# An antibody Fv against an Mrr-like N-terminal domain

An arginine on one helix of the target lies where both chains of the antibody approach, with aromatic and aliphatic side chains around it. The target is a bacterial restriction system protein with an Mrr-like N-terminal domain, and the binder is an antibody Fv. All structures and effects on binding described here are computed, and none has been tested at the bench.

Target sequence: MTRYDLPDILYKAIKDMGGQTNIIDVCKYVWEKYKTDLQHSGDLFYSWQYDIRWAATELRKSGRMKAAEISPRGIWEIV

Starting heavy and light chains: VH: QVQLQESGPGLVEPSGTLSLTCAVSGGSINDDYLWTWVRQTPGTGLEWIGEIDDSGDTFYNPSLKSRVTISVDKSKNQFSLKLSSVIAADTAAYYCARQEGGEYMKFYWGQGTLVTVSS VL: DIQMTQSPSSLSASVGDRVSITCRASQNVEIYFNWYQQKPGKAPKLLINAAKLQRSGVPSRVSGSGSGTDFTLTISSLQSEDFATYYCQQTLIDTSTFGQGTKVEIK

Here is the predicted structure of the unmutated complex.
Amino acid sequence: MTRYDLPDILYKAIKDMGGQTNIIDVCKYVWEKYKTDLQHSGDLFYSWQYDIRWAATELRKSGRMKAAEISPRGIWEIV
Amino acid sequence: QVQLQESGPGLVEPSGTLSLTCAVSGGSINDDYLWTWVRQTPGTGLEWIGEIDDSGDTFYNPSLKSRVTISVDKSKNQFSLKLSSVIAADTAAYYCARQEGGEYMKFYWGQGTLVTVSS
Amino acid sequence: DIQMTQSPSSLSASVGDRVSITCRASQNVEIYFNWYQQKPGKAPKLLINAAKLQRSGVPSRVSGSGSGTDFTLTISSLQSEDFATYYCQQTLIDTSTFGQGTKVEIK
């Protein structure tokens, strides 16, 4: 797994939680579902918590996630 | 090389608002980092308050969430903390920090500033 | 919330002693775990990240071990500059939490 897998993983995580969720619950979801994959992913194992925020930026650039200023504080929402 | 420096009033009256600013030098606040506030009291030790990233996404400690606002002023290369409705238990040393997530999830700390809540 | 239980809360030791400080997480945090040293009036200094990765400029006598829930900081031969308060920190989840601290005092 690389950082480039994270945008689709993040989108699915938010979708599975009803289309919006808080950032903390996203990180819990990703860890619980993907921790084994992360453990075999080299540097991503150490950086994935930060790279999830990069993935949110990528989803916003592609129009799949609402901009930070539109969503409530601490909430990530898919379009 | 990056330096963080806290500033703001050292004394705040009960029920008032604690307001601090962290000036970032030797680097840009637009870099891909997490900008963090932590406080320290003799009784409770170190307590993470919250963070903001360069996209404006915020995380707050659930125990403080209703009273905390963290914001960024990109034009001044600064980020700030507001803590409303302060009580004596909010007396602490307040630190700003940069979390470097890309390699090892480590904090680079500011100098710290003491804020006392007293009448 | 992940609680970090650090022990002992304080210890007295002499130069040359071997000391160990333990920290237990209420949940498995894998390797997402740091150790800090703090001297009075100063910000905490990162010593160890990812449970055992020693930071640049940290003496080889200071080492970290453990994973999951049980973590240990060891100073193999205490020096005068090691008298400080030590904190553990979990970093698995964004609501990171710290231990209460261990004060290492001169005997």
């Amino acid at each position: 797994m690389t950082r480039y897998d994270l945008p689709d993983i993040l989108y699915k995580a938010i979708k599975d939680m009803g289309g919006q969720t808080n950032i903390i619950d996203v990180c819990k979801y990703v860890w619980e579902k993907y921790k084994t994959d992360l453990q075999h992913s080299g540097d991503l194992f150490y950086s994935w918590q930060y790279d999830i925020r990069w993935a949110a930026t990528e989803l916003r650039k592609s129009g799949r996630m609402k901009a930070a200023e539109i969503s409530p504080r601490g909430i990530w929402e898919i379009v | 090389q990056v330096q963080l420096q806290e500033s703001g009033p050292g004394l705040v009256e009960p029920s008032g608002t604690l307001s601090l600013t962290c000036a970032v030098s030797g680097g840009s606040i637009n870099d891909d980092y997490l900008w963090t506030w932590v406080r320290q009291t003799p009784g409770t030790g170190l307590e993470w308050i919250g963070e903001i990233d360069d996209s404006g996404d915020t995380f707050y400690n659930p125990s403080l969430k209703s009273r905390v606002t963290i914001s960024v002023d990109k034009s001044k290369n600064q980020f700030s903390l507001k803590l409303s409705s302060v009580i004596a238990a909010d007396t602490a040393a307040y630190y700003c920090a940069r979390q470097e997530g890309g390699e090892y999830m480590k904090f680079y700390w500011g100098q710290g500033t003491l804020v006392t809540v007293s009448s | 919330d992940i609680q970090m239980t650090q022990s002992p809360s304080s210890l007295s030791a002499s130069v040359g002693d071997r000391v160990s400080i333990t920290c237990r997480a209420s949940q498995n945090v894998e390797i997402y775990f740091n150790w800090y040293q703090q001297k009075p009036g100063k910000a905490p200094k990162l010593l160890i990240n990812a449970a055992k990765l020693q930071r640049s400029g940290v003496p080889s006598r200071v080492s970290g071990s453990g994973s999951g829930t049980d973590f240990t900081l060891t100073i193999s031969s205490l020096q005068s500059e090691d008298f400080a308060t030590y904190y553990c920190q979990q970093t698995l989840i964004d609501t990171s939490t710290f231990g209460q601290g261990t004060k290492v005092e001169i005997k």

Numbering runs sequentially along each chain, and antibody residues are marked heavy or light. That arginine, target Arg53, forms salt bridges with heavy Glu51 and Asp53, while heavy Leu34 lies against it and target Tyr50. The light chain covers target Trp31, Phe45 and Tyr46. Each mutant is compared with the working design, the best so far.

## Heavy Asp32Pro

Heavy Asp32, in CDR-H1, rests against target Tyr50 and hydrogen-bonds to it through side chain and backbone. With proline here, predicted affinity shows no real departure from the starting design, which is retained.

Proline makes no lasting target contact, and heavy Tyr33 loses its backbone bond to Tyr50. Contacts also shift around CDR-L3. The aspartate appears dispensable despite its hydrogen bonds.

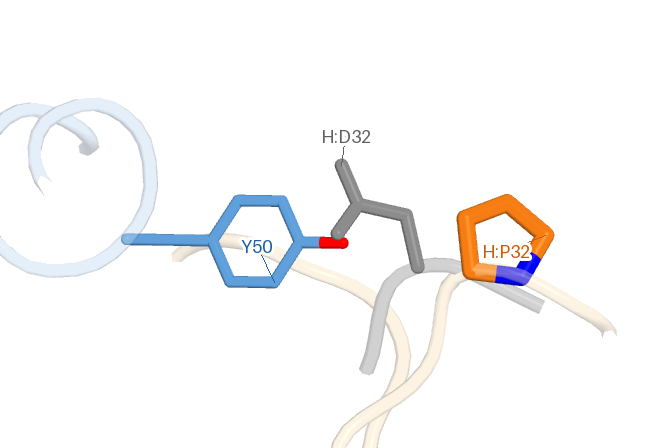
Heavy Asp32Pro beside target Tyr50, with the old side chain gray, the new one orange and target residues blue. Throughout, dashed lines are the polar contacts of just the one model drawn; the discussion ignores those that don't recur across predictions.

## Heavy Tyr33His + light Leu92Val + light Ile93Val

The backbone of heavy Tyr33 bonds to target Tyr50. In CDR-L3, light Leu92 touches target Trp31 and bonds through its backbone to Gln49, while light Ile93 meets target Lys28. Under these changes, interaction is predicted to be strongly disfavoured.

The mutant yields no reliable binding geometry. Shortening adjacent hydrophobic side chains may leave the interface underfilled, but no single change can be blamed.

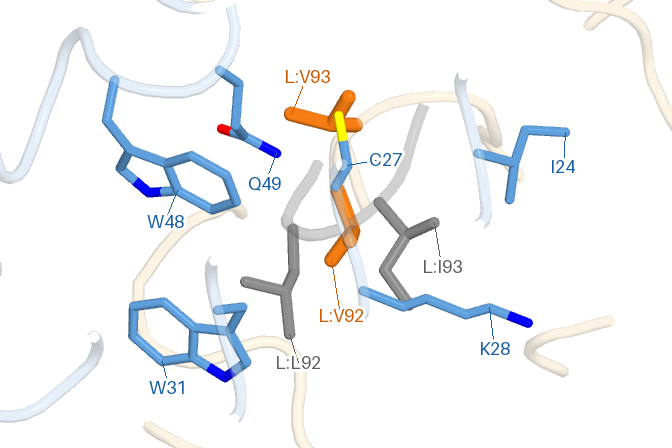
Light Leu92Val + Ile93Val, laid onto the earlier design's pose, near target Lys28, Trp31 and Gln49.

## Heavy Asp32Asn + light Tyr32Trp

Heavy Asp32 engages target Tyr50. Light Tyr32, in CDR-L1, lies against target Trp31 and Phe45 and hydrogen-bonds to Trp48 and the Phe45 backbone. The prediction classes this mutant as affinity-reducing.

Its placement on the target is uncertain. Since heavy position 32 tolerates proline, suspicion falls on the tryptophan, which is bulkier than tyrosine and lacks its hydroxyl.

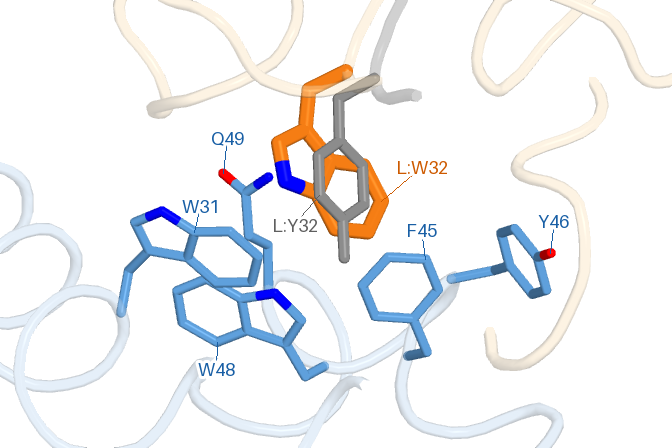
Light Tyr32Trp among target Trp31, Phe45 and Trp48.

## Light Glu30Leu

Light Glu30 leans on target Trp31 and hydrogen-bonds to Gln39. If leucine takes its place, predicted binding goes down.

No dependable complex emerges to explain the decline. Leucine cannot make the side-chain hydrogen bond, and this position may simply suit a polar residue.

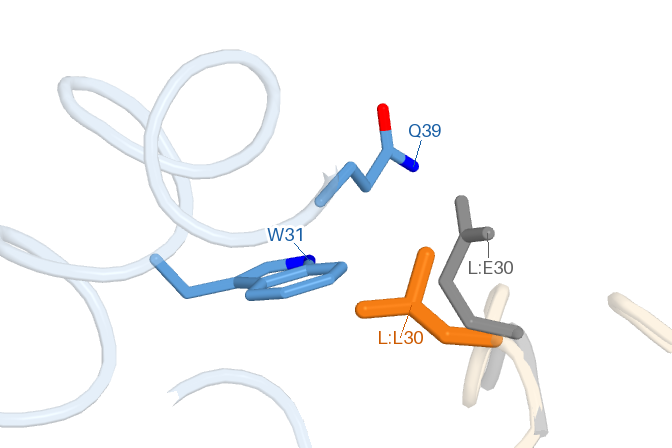
Light Glu30Leu, laid onto the earlier design's pose, beside target Trp31 and Gln39.

## Light Ile93Phe

Light Ile93 packs against only target Lys28. Introducing phenylalanine should, by the prediction, make binding tighter, and this mutant becomes the working design.

The ring reaches target Cys27, Lys28 and Trp31, and the residue's backbone bonds to Gln49. Light Leu92 gives up its packing against Trp31 and its bond to Gln49, and light Glu30 loses its bond to Gln39. A broad, flat ring probably fills the space between the lysine's aliphatic stem and the tryptophan well enough to outweigh these losses.

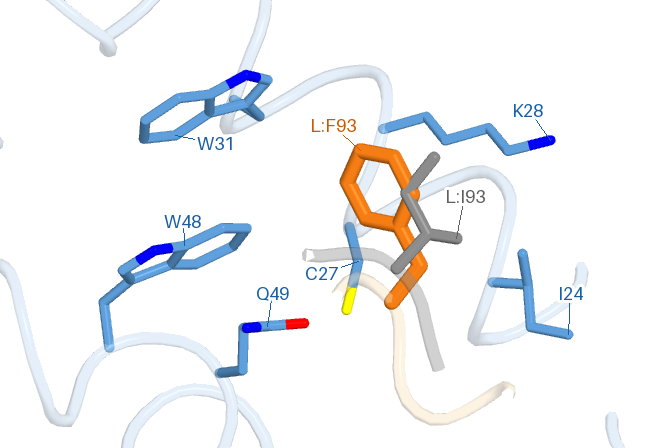
Light Ile93Phe with target Cys27, Lys28, Trp31 and Gln49.

## Heavy Asp32Arg + Asp57Phe + Tyr60His

In the working design, heavy Asp32 pairs with target Arg3 as well as engaging Tyr50. Heavy Asp57, in CDR-H2, forms a salt bridge with target Arg60, touches Ile23 and hydrogen-bonds to Trp76. Heavy Tyr60 grazes target Arg73. For this combination, computed binding is steady, and the changes are not kept.

Heavy Arg32 lies against target Tyr50 and Trp54 but approaches the positive charges of Arg3 and Lys61. Heavy Phe57 settles on target Gly74, Ile75 and Trp76, while heavy His60 remains peripheral. New packing may offset the lost salt bridges.

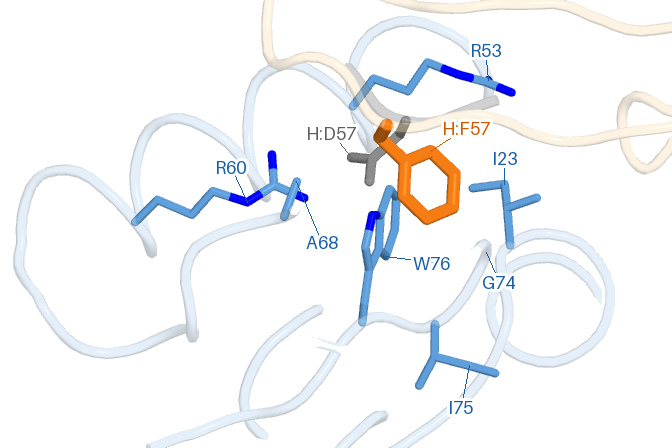
Heavy Asp57Phe near target Arg60, Gly74, Ile75 and Trp76.

## Heavy Tyr60Phe + light Tyr32His

Heavy Tyr60 only brushes target Arg73, whereas light Tyr32 nestles among target Trp31, Phe45 and Trp48, hydrogen-bonding to the last two. Predicted affinity declines from that of the working design.

Heavy Phe60 now rests on Arg73. Light His32 still touches Trp31 and Phe45 but loses the hydrogen bonds and the packing against Trp48. The histidine is the likelier cause, perhaps being too short to reach those partners.

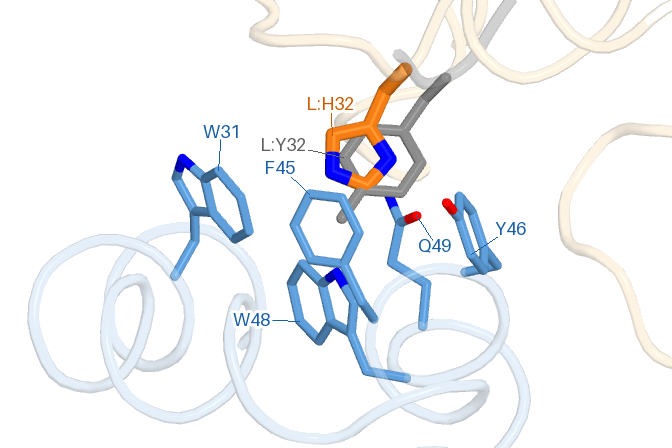
Light Tyr32His with target Trp31, Phe45 and Trp48.

## Heavy Asp54Asn + heavy Gly101Tyr + light Tyr32Gln

Heavy Asp54 and Gly101 make glancing contact with target Thr57 and Tyr50, respectively, while light Tyr32 occupies its aromatic niche. In this mutant, modelled interaction is heavily disfavoured.

No trustworthy pose is found. Glutamine offers polar groups but no ring, a plausible loss here, although the heavy-chain changes may contribute.

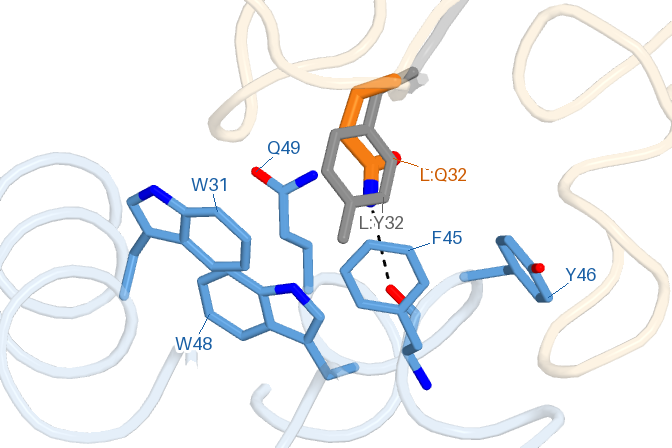
Light Tyr32Gln near target Trp31, Phe45 and Trp48.

## Light Tyr32Phe

This change removes only the hydroxyl from light Tyr32, the residue that bonds to target Trp48 and the Phe45 backbone. Its computed classification is affinity-reducing.

Phenylalanine keeps contact with target Trp31 and Phe45, but the hydrogen bonds and Trp48 packing disappear. The site apparently needs both a ring and a precisely placed hydroxyl, which would also account for the tryptophan, histidine and glutamine mutants.

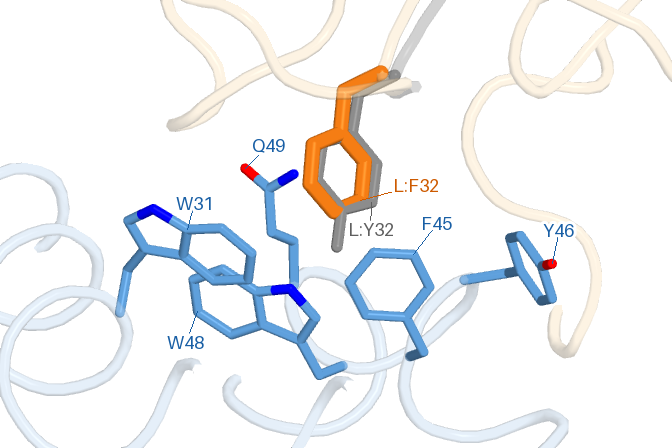
Light Tyr32Phe against target Trp31, Phe45 and Trp48.

## Heavy Phe59Leu + Gly102Val

Heavy Phe59 spans target Ile23, Ile24 and Arg53. Heavy Gly102, in CDR-H3, bonds through its backbone to target Ser47. If both are replaced, expected binding goes up, and the pair enters the working design.

Heavy Leu59 retains only Ile24, and heavy Val102 merely skims Ser47. These sparser contacts do not explain the gain, and neither change is tested alone.

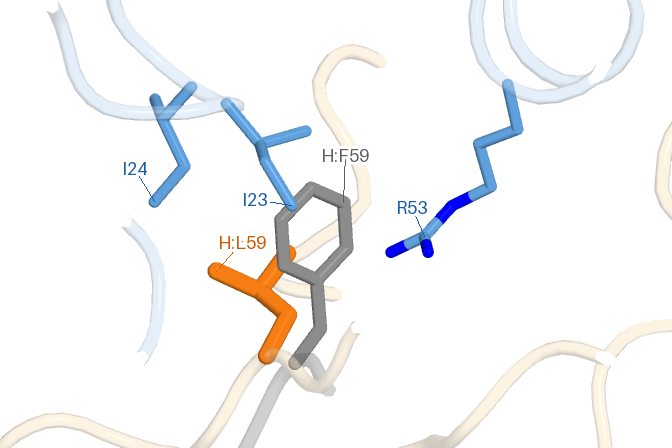
Heavy Phe59Leu beside target Ile23, Ile24 and Arg53.

## Heavy Gly101Tyr + light Phe93Ile

Heavy Gly101 lies at the fringe of target Ser47 and Tyr50. Light Phe93 now contacts target Cys27, Lys28, Trp31 and Trp48, with its backbone bonded to Gln49. Adding these changes is predicted to make binding weaker.

Heavy Tyr101 packs against Tyr50. Light Ile93 keeps the backbone bond and touches target Ile24, Cys27 and Lys28, but misses both tryptophans. That loss agrees with the earlier advantage of phenylalanine, though the new tyrosine may also carry a cost.

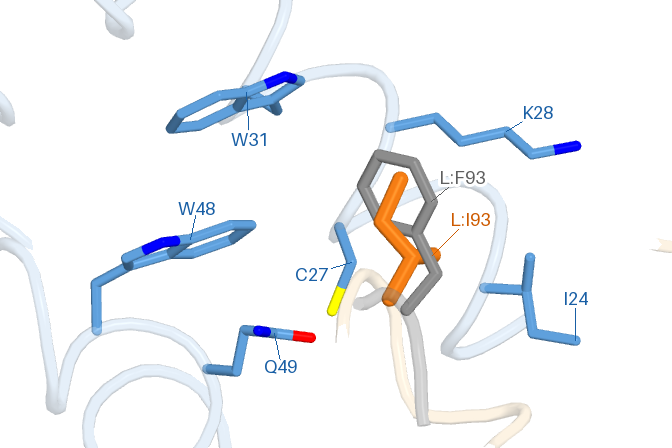
Light Phe93Ile among target Ile24, Cys27, Lys28, Trp31 and Trp48.

## Heavy Tyr33Leu + light Ala50Tyr + light Leu92Asn

Heavy Tyr33 has slight contact with target Tyr50, as does light Leu92 with target Trp48 and Gln49. Light Ala50, in CDR-L2, sits against target Tyr46. For this mutant, predicted binding is essentially level, so the working design stands.

Heavy Leu33 makes a backbone bond to target Tyr50. Light Tyr50 lies on target Tyr46 and bonds to its backbone. Light Asn92 bonds to target Gln49, while light Thr91 loses its own bond there. Added hydrogen bonds may barely repay the cost of removing polar groups from water.

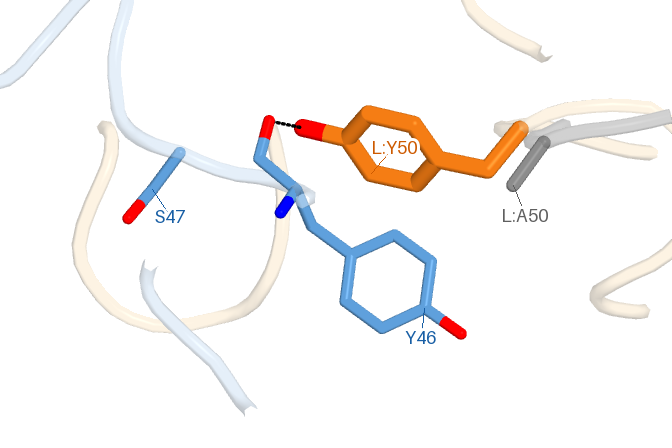
Light Ala50Tyr next to target Tyr46 and Ser47.

## Heavy Tyr104Ile + light Phe93Leu

Heavy Tyr104 scarcely reaches target Tyr46, while light Phe93 extends to target Trp31 and Trp48. The computed affinity falls below that of the working design.

Heavy Ile104 gains packing against Tyr46. Light Leu93 holds target Cys27, Lys28 and the backbone bond to Gln49 but, like isoleucine, reaches neither tryptophan. Although the leucine is not tested alone, hydrophobicity without a ring again seems insufficient.

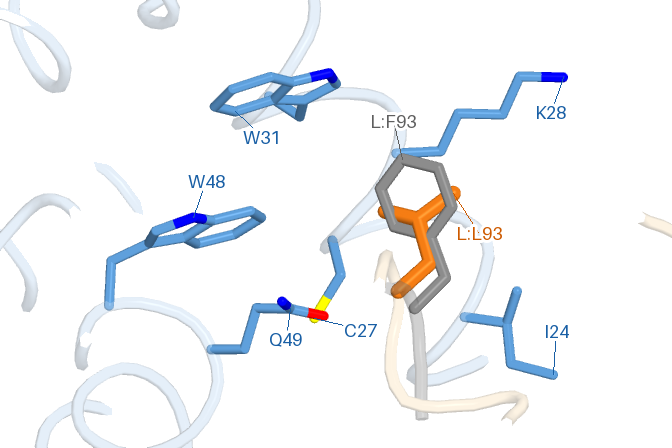
Light Phe93Leu with target Cys27, Lys28, Trp31 and Trp48.

## Heavy Leu59Val + heavy Val102Arg + light Leu53Arg

Heavy Leu59 contacts target Ile24, heavy Val102 brushes target Ser47, and light Leu53 has no persistent partner. With these changes, interaction is predicted to be favoured, and all three are carried forward.

Heavy Val59 meets both target Ile23 and Ile24, and light Arg53 lies against target Tyr46. Light Glu30 and Asp94 gain packing with target Phe45 and Ile23, respectively. Heavy Arg102 comes near target Arg3, ordinarily a repulsive arrangement. Better packing may outweigh it, but the credit cannot be divided.

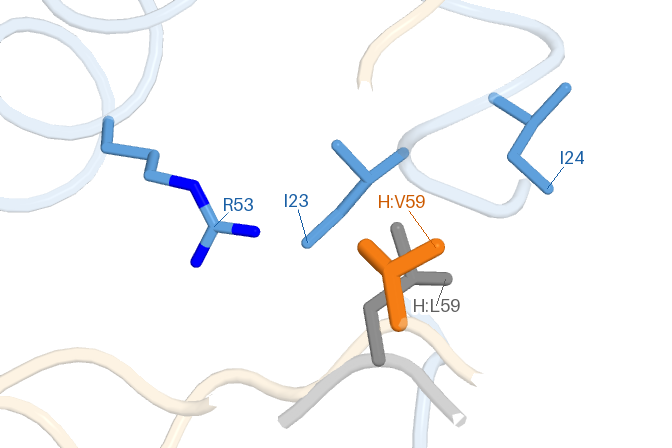
Heavy Leu59Val near target Ile23, Ile24 and Arg53.

## Heavy Arg102Asp + light Thr91His + light Leu92Val

Heavy Arg102 sits close to target Arg3. Light Thr91 bonds through its backbone to target Gln49, and light Leu92 lightly touches target Trp31, Trp48 and Gln49. The model classes this combination as affinity-reducing.

Heavy Asp102 forms no salt bridge with Arg3 and only grazes target Ser47, while heavy Glu103 approaches the like-charged target Asp43. Light His91 and Val92 hardly reach Gln49, and light Glu30 and Tyr32 lose packing with target Phe45 and Trp31, respectively. A loosened light-chain interface may outweigh any relief of repulsion at Arg3.

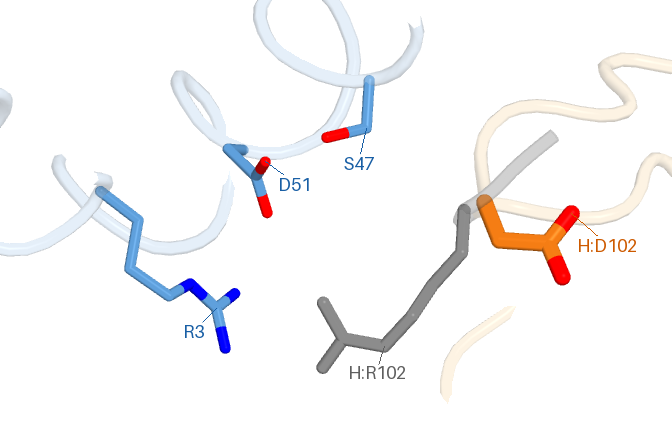
Heavy Arg102Asp with target Arg3, Ser47 and Asp51.

## What the target asks of a binder

The best design combines heavy Phe59Val + Gly102Arg with light Leu53Arg + Ile93Phe. It is predicted to bind far better than the start, with moderate confidence in the modelled interface.

Final sequences: VH: QVQLQESGPGLVEPSGTLSLTCAVSGGSINDDYLWTWVRQTPGTGLEWIGEIDDSGDTVYNPSLKSRVTISVDKSKNQFSLKLSSVIAADTAAYYCARQEGREYMKFYWGQGTLVTVSS VL: DIQMTQSPSSLSASVGDRVSITCRASQNVEIYFNWYQQKPGKAPKLLINAAKRQRSGVPSRVSGSGSGTDFTLTISSLQSEDFATYYCQQTLFDTSTFGQGTKVEIK

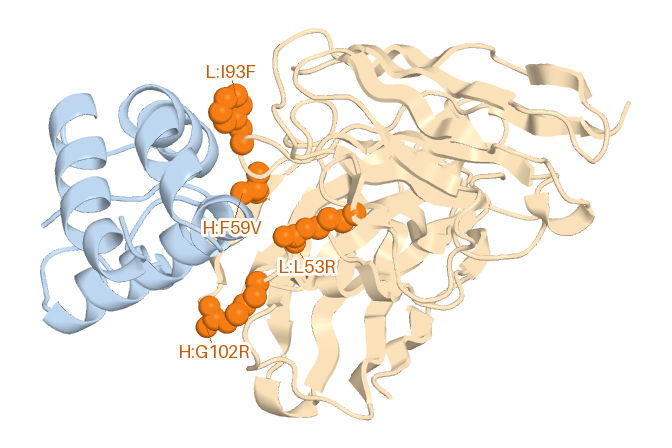
The whole final complex, with the target pale blue, the binder pale orange and side chains that differ from the start as orange spheres.

The predictions favor two light-chain aromatics around target Trp31. Light position 32 calls for tyrosine, whose hydroxyl can bond to target Trp48 and the Phe45 backbone. Light position 93 does best with phenylalanine against target Cys27, Lys28 and Trp31. Light position 30 prefers glutamate to leucine, and the CDR-L3 backbone supplies hydrogen bonds to target Gln49.

Heavy Glu51 and Asp53, joined by light Asp94, provide negative charge around target Arg53, although their importance is not probed. A compact aliphatic residue at heavy position 59, facing target Ile23 and Ile24, and arginine at light position 53, facing target Tyr46, are supported only in combination with other changes. Heavy position 32 appears permissive.

The predictions argue against replacing light Tyr32, putting an aliphatic side chain at light position 93, or expecting extra contacts alone to strengthen binding.